# Fitting a nanobody to a cyclophilin-like fold

A tryptophan sits in a loop of our target, a cyclophilin-like fold protein from Micrococcales, offering a broad aromatic ring to a 115-residue nanobody.

Target sequence: MRIQLTVNGAELTGTLGEGAAARDFAALLPLTVELADFHGRERVADLPRPLDLAGEPASTTAQPGDIAHYATWDNMALFYGNQHHAAGLVRLVRLVRLGRLDDPAARVLADLPESATAIVELAD

Starting nanobody: QLQLVESGGGLVQAGGSMRLSCAASRNVRYDEVGWHRQAPGKQRELVAKILGKNTEYADSVKGRFTISRDNTKNTVYLQMNSLKVEDTAVYYCAAVLFGGTTEYWGQGTQVTVSS

The predicted pose of the binder on its target:
């Protein structure tokens, strides 16, 4: 399932996965969200509701270009760096992969201002 | 820099209730915030911690204490019910920043439970 992300004058494309969380995320589209920088590795925005996590792994890790969901905070995360958190941070974080953005999305995301309005929608 | 300030401690009778507050100097929505306590002559122990919607409790306080947060006020709470003399301690708020190893600690607030 293809998606388009429009932000700060740029148009990014990507593909959602086939898992329950990805399908449920697609059901929310179109969304207008405020992307905020998160630790210099990702841009995050709140979702309007929790996603369906049926059959999803307990947690995963993310790479540049990944579209992900932090179930811990009910947000979406667009990675432009590798996910890292300190060893010893409690095991309360849950990250679920939703899909991937096409190149050069990671560079565009890295260069956004600290906060930017984005529109996420299904693409044909 | 993150500053944490505890409040709400004091004297309470056994069986009573008390709510502690931990005010953060900035947004800690994405960070692990927790309450620890230290009784005289004992090691500091975790009481409760919260990250997003997820919580964890020490066995000794499960069912009696509830940790919660209000992100609009940058404040984390510890609701303590059915207090016991054994809960007498200095209670510290602590935060572990997501994405790093840095820990921040408050100065503590005394809770005294009288029989």
């Amino acid at each position: 399932m293809r998606i388009q992300l429009t932000v700060n004058g740029a148009e990014l494309t990507g593909t959602l996965g086939e898992g329950a969380a990805a399908r449920d995320f697609a059901a929310l589209l179109p969304l207008t969200v405020e992307l905020a920088d998160f630790h210099g590795r990702e841009r995050v925005a709140d979702l309007p509701r929790p996603l369906d996590l049926a059959g999803e792994p307990a947690s995963t890790t993310a790479q540049p270009g990944d579209i992900a969901h932090y179930a811990t905070w009910d947000n979406m995360a667009l990675f432009y760096g590798n996910q890292h958190h300190a060893a010893g941070l409690v095991r309360l974080v849950r990250l679920v992969r939703l899909g991937r953005l096409d190149d050069p999305a990671a560079r565009v995301l890295a260069d956004l201002p600290e906060s930017a309005t984005a529109i996420v929608e299904l693409a044909d | 820099q993150l500053q944490l300030v505890e409040s709400g401690g004091g004297l309470v009778q056994a069986g009573g209730s008390m709510r502690l507050s931990c005010a953060a100097s900035r947004n800690v929505r994405y960070d692990e915030v927790g309450w620890h306590r230290q009784a005289p002559g004992k090691q500091r122990e975790l009481v409760a911690k919260i990250l997003g919607k997820n919580t964890e409790y020490a066995d000794s306080v499960k069912g009696r204490f509830t940790i919660s947060r209000d992100n609009t006020k940058n404040t984390v709470y510890l609701q303590m019910n059915s207090l016991k003399v054994e809960d007498t301690a200095v209670y510290y708020c602590a935060a572990v920043l997501f994405g790093g190893t840095t820990e921040y600690w408050g100065q503590g607030t005394q809770v005294t439970v009288s029989s």

Every structure and binding outcome here is computed, and none comes from a measurement. Numbering runs sequentially along each chain rather than following an antibody scheme.

That tryptophan is the target's W73, and all three of the nanobody's binding loops (CDRs) reach it. In CDR1, Y30 rests against target F38 and W73, while R29 forms a salt bridge with target D46. In CDR2, L51 meets target T72, W73, L92 and V93, and K53 pairs with target D74. In CDR3, F98 nestles among target F38, H39, Y70, W73, L89 and V93.

Each design modifies the best sequence so far, called the parent. Substitutions always refer to the nanobody.

## Design 1

What is the expected binding outcome of Y30R+L51I+T101D?

Prediction: Probably diminished binding.

The variant has no reliable pose, so its contacts are unknown. Arginine puts a flexible, charged chain where a ring lay against target F38 and W73, a plausible cost. Isoleucine also reshapes position 51, while T101 has no steady contact to lose. The starting design remains the parent.

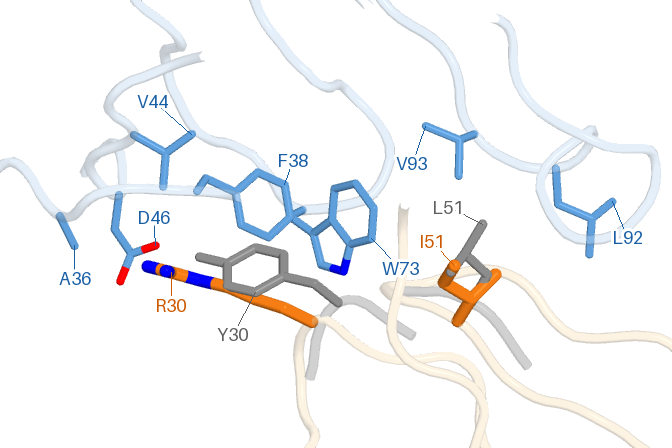
L51I and Y30R near target F38, W73 and L92, with old side chains gray, new ones orange and target residues blue. Only one of the repeated predictions is pictured each time, with dashes for its possible hydrogen bonds; the text goes by what most predictions agree on, which may be fewer bonds.

## Design 2

Is Y30V+K49I+G52Y an upgrade?

Prediction: No, a downgrade.

Valine offers target F38 and W73 less surface than tyrosine, and a bulky ring may not fit where G52 grazes target T72 and W73. The parent's K49 has no consistent partner. With no trustworthy pose, the blame cannot be divided.

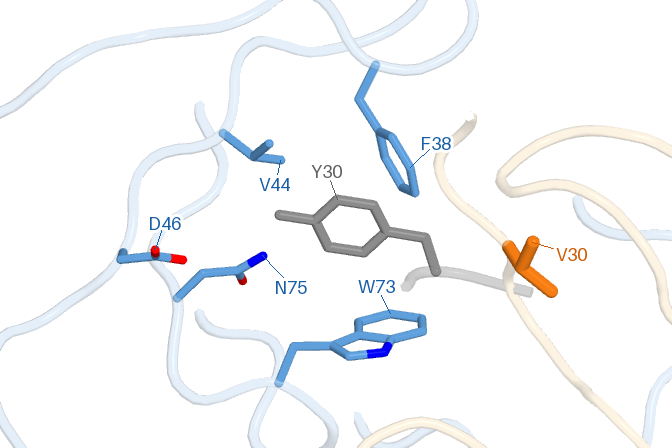
Y30V laid onto the parent's pose, beside target F38 and W73.

## Design 3

What is the net effect of N54D+E103R on binding?

Prediction: A net gain.

The contacts do not explain it. N54 lies against target L92 and hydrogen-bonds to its backbone, whereas D54 only brushes target T72. Position 103 makes no lasting contact either way, and binder R29, L51 and F98 all shed interactions. Both substitutions carry forward.

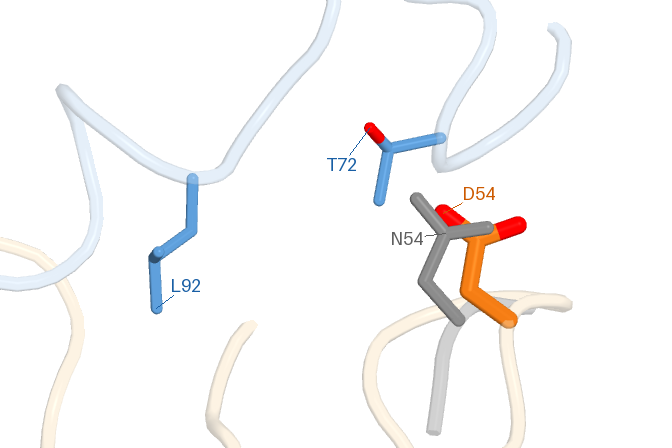
N54D with target T72 and L92.

## Design 4

How would binding shift if the nanobody took on Y30I+K53L?

Prediction: It would likely weaken sharply.

Leucine cannot reproduce the salt bridge from K53 to target D74, and isoleucine removes the ring facing target F38 and W73. Either loss could explain why no convincing complex emerges.

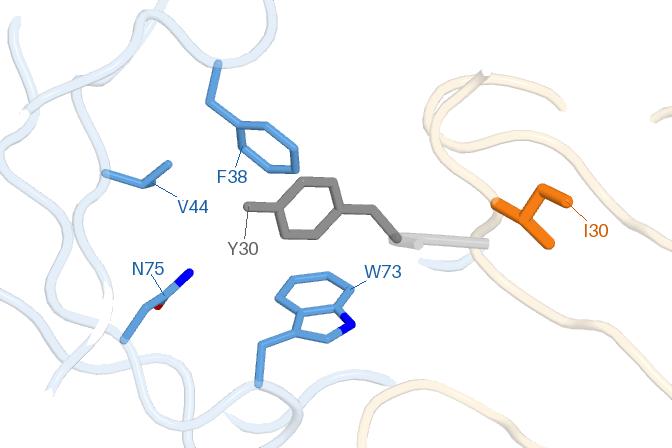
Y30I superimposed on the parent's pose, near target F38 and W73.

## Design 5

Would Y30G+G52D tighten or loosen the grip on the target?

Prediction: Loosen it considerably.

Glycine leaves no side chain to cover target F38 and W73. Aspartate adds a charge close to target T72 and W73, where shedding its water may be costly. Both explanations are inferences, since the variant's placement is uncertain.

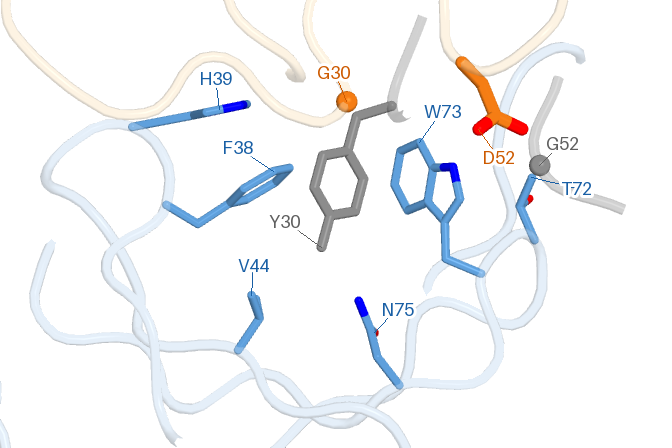
Y30G and G52D among target F38, T72 and W73.

## Design 6

Does Y30W+F98L retain, exceed or fall short of the parent's binding?

Prediction: It falls far short.

The parent's F98 touches target F38, H39, W73, L89, V90 and V93. Leucine is still hydrophobic but lacks a flat face for those rings, and tryptophan may be too large at position 30. No dependable pose is available to separate these effects.

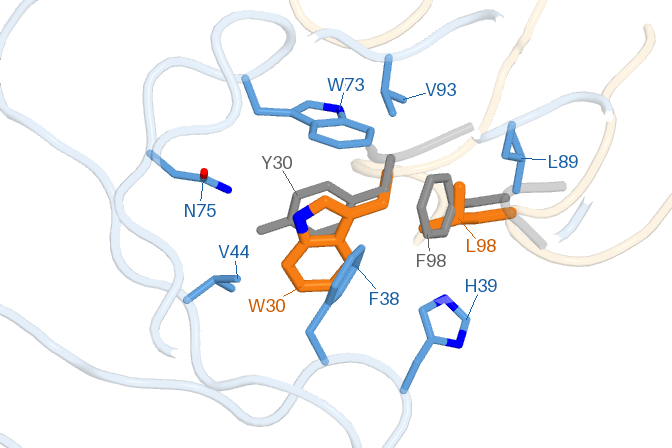
F98L and Y30W around target F38, H39 and W73.

## Design 7

What should we expect from Y30F+L51I+F98I?

Prediction: Probably much poorer binding.

Position 30 loses only a hydroxyl, and position 51, against target T72 and L92, merely moves its branch point. Position 98 loses its ring altogether. The nanobody finds no clear placement, suggesting that this surface needs particular shapes as well as hydrophobicity.

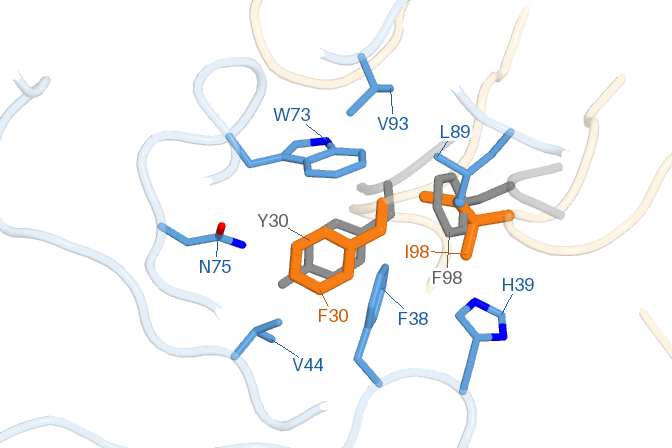
F98I and Y30F beside target F38, H39, W73 and V93.

## Design 8

Is L51D+G52H an upgrade?

Prediction: No, a steep downgrade.

L51 supplies nonpolar contact with target T72 and L92, a job poorly suited to charged aspartate. Histidine may also crowd the space beside it, previously occupied by glycine. The modelled complex is too uncertain to show new contacts.

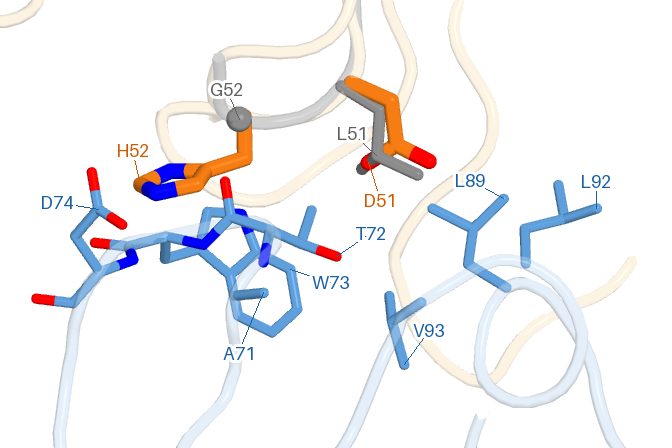
L51D and G52H laid onto the parent's pose, near target T72, W73 and L92.

## Design 9

What is the net effect of giving the parent R29K+D54F+F98Y?

Prediction: A net gain in binding.

Where D54 hardly reached the target, F54 spreads across target A71, T72, L92 and R94. K29 preserves the salt bridge to target D46 and adds a backbone hydrogen bond with target W73. Y98 keeps the aromatic packing and hydrogen-bonds to the backbone of target H84, though it leaves target L89 and V90.

Binder K49 and L51 also gain contact with target L92 and V93, respectively. Extra buried surface and hydrogen bonding could both contribute, and all three substitutions enter the parent.

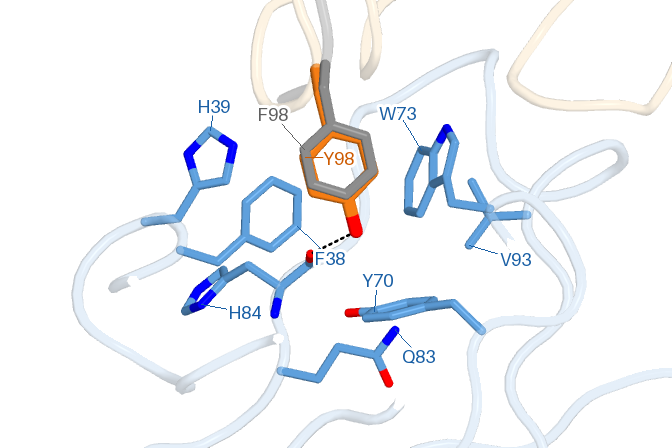
F98Y among target F38, H39, W73 and H84.

## Design 10

How would binding shift with K29D+F54N?

Prediction: It would likely become much weaker.

Aspartate reverses the charge facing target D46, potentially turning attraction into repulsion. Asparagine removes the ring covering target L92 and its neighbors. No credible pose results, and either substitution could be responsible.

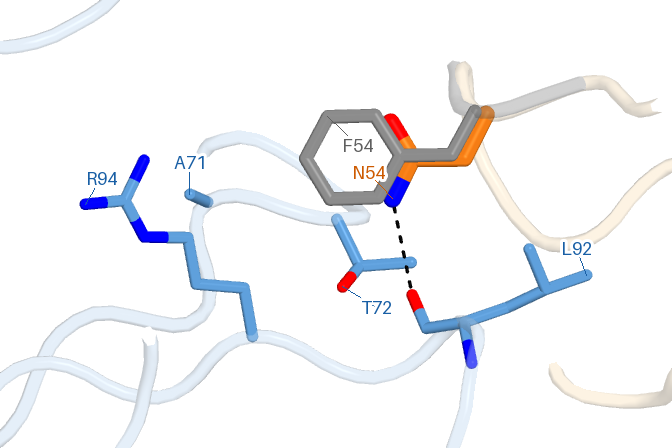
F54N beside target A71, T72, L92 and R94.

## Design 11

Would V28I+F54N+Y98F tighten or loosen the grip?

Prediction: Loosen it.

Positions 54 and 98 return to their starting residues. N54 recovers its hydrogen bond to the backbone of target L92 but lacks phenylalanine's broad packing, probably a poor trade. F98 hydrogen-bonds through backbone to target H39, replacing tyrosine's bond to target H84. Binder V96 slips off target L89, while position 28 has no steady contact before or after.

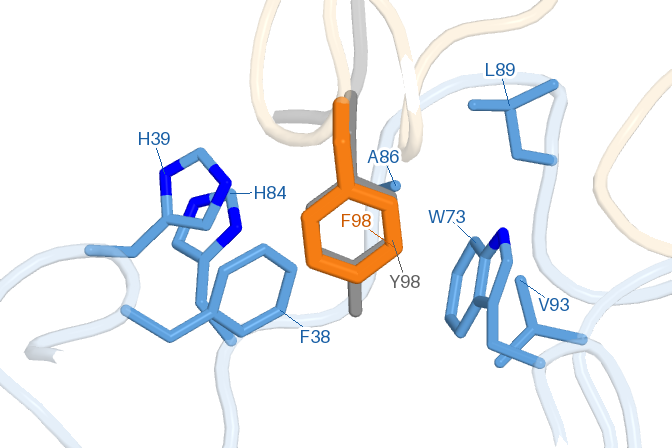
Y98F with target F38, H39, W73 and H84.

## Design 12

Does D31Y+K49V retain, exceed or fall short of the parent's binding?

Prediction: It far exceeds it.

K49 touches target L92 but holds a positive charge near target R91. Valine keeps the contact without the repulsion. Binder E32 now meets target V90 and hydrogen-bonds to the backbone of target R91, and binder K29 settles against target W73.

Charge relief is an appealing explanation, although D31Y could help indirectly even with no steady contact at that position. Both substitutions carry forward.

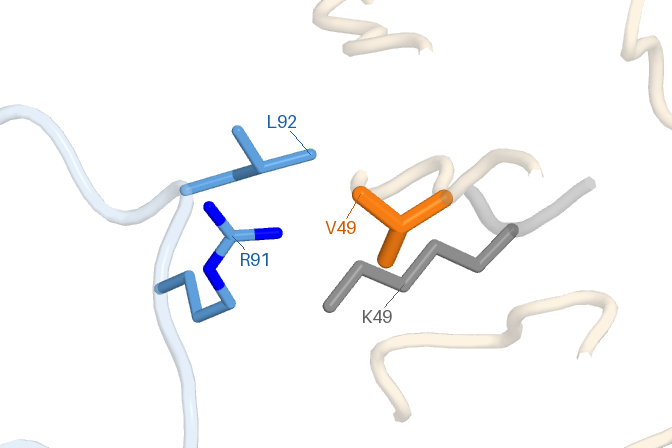
K49V next to target R91 and L92.

## Design 13

What is the expected outcome of Y30N+T102N?

Prediction: Probably diminished binding.

The smaller N30 still reaches target F38 but loses target W73. Position 102 skims target L89 as before. The disturbance appears to spread through CDR3: Y98 loses its hydrogen bond to target Y70 and its packing with target A87, and binder G99 loses its backbone bond to that alanine.

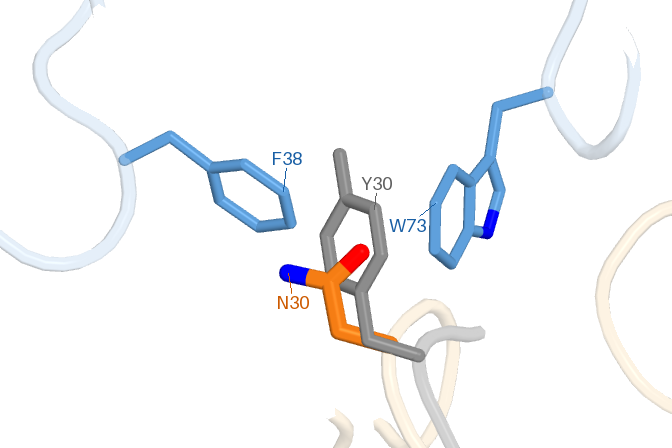
Y30N facing target F38 and W73.

## Design 14

Is Y30H+L97F an upgrade?

Prediction: No, a downgrade.

Locally, little looks amiss: histidine retains target F38 and W73, and F97 reaches target H39 where leucine only grazed target V90. Binder E56 also gains contact with target R91. However, binder E32 loses its packing with target V90 and R91 and its hydrogen bond to the latter's backbone, which may outweigh those additions.

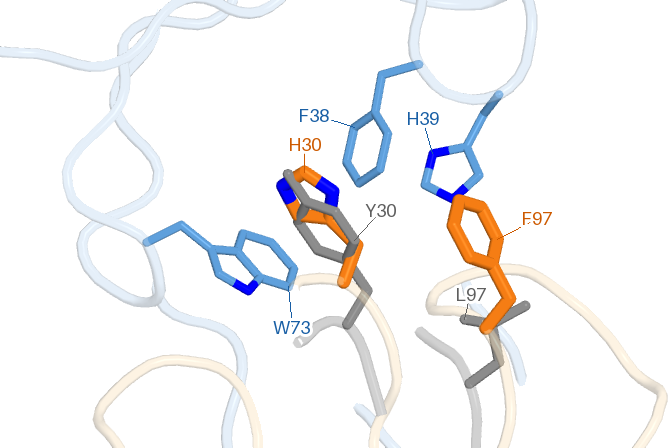
Y30H and L97F with target F38, H39 and W73.

## Design 15

What is the net effect of Y30I+Y98G+G100Y?

Prediction: A large net loss in binding.

Glycine deletes the ring that sits among target F38, H39, Y70 and W73, along with its hydrogen bond to target Y70. Position 30 loses its ring too. Tyrosine at 100 may disrupt a glycine's backbone hydrogen bond with target L89, although the variant has no settled pose to confirm this.

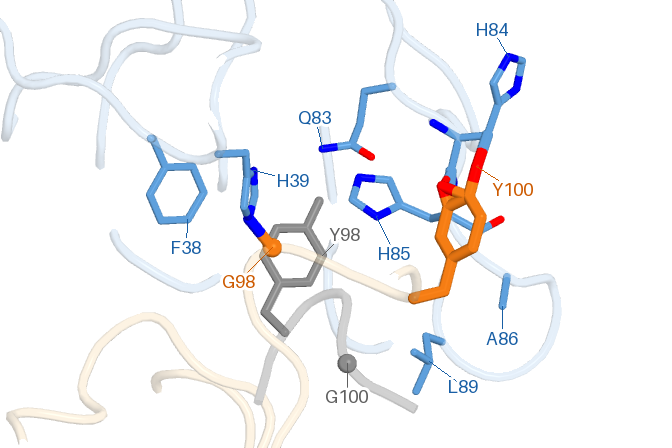
Y98G and G100Y near target F38, H39, A86 and L89.

## Design 16

How would binding shift if the nanobody took on Y30H+L51Y+T55V?

Prediction: It would likely weaken greatly.

Leucine fits among target T72, W73, L92 and V93, where tyrosine may be too bulky, while T55 only brushes target L92. Y30H allowed a defined pose in design 14, so the lack of one here casts suspicion on L51Y without isolating it.

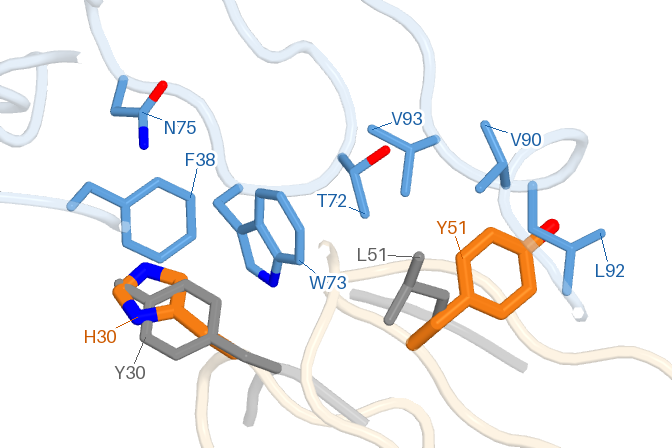
L51Y and Y30H among target F38, T72, W73 and L92.

## What the target wants

Design 12 is the overall best, with a confidently modelled interface and much better predicted binding than the start. It carries R29K+D31Y+K49V+N54F+F98Y+E103R.

Final nanobody: QLQLVESGGGLVQAGGSMRLSCAASRNVKYYEVGWHRQAPGKQRELVAVILGKFTEYADSVKGRFTISRDNTKNTVYLQMNSLKVEDTAVYYCAAVLYGGTTRYWGQGTQVTVSS

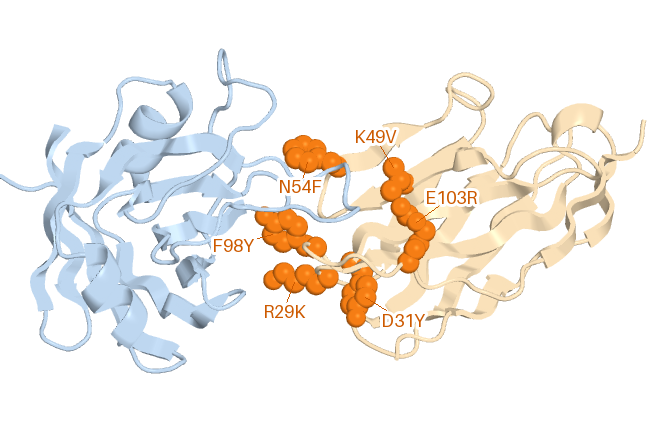
The final complex, with the target pale blue, the nanobody pale orange and side chains that differ from the start as orange spheres.

The predictions favor tyrosines at binder positions 30 and 98, packed against target F38 and W73. Every design replacing Y30 fares worse, even with another ring, as does every design without an aromatic residue at 98. Substitutions always come in groups, so these preferences are inferred from patterns.

Around target L92, the predictions favor a nonpolar CDR2 surface: valine at 49, leucine at 51 and phenylalanine at 54. Polar contacts complete the interface. Binder K53 and E56 form salt bridges with target D74 and R91, binder E32 hydrogen-bonds to the target backbone at R91 and L92, and binder G99 and G100 pair backbone to backbone with target A87 and L89. Lysine appears to suit position 29, though the final model shows it against target W73 without the earlier salt bridge.

The same predictions argue against a negative charge at binder position 29, a positive one at 49, charge or extra bulk at 51 and 52, and above all the loss of the rings that meet the target's tryptophan.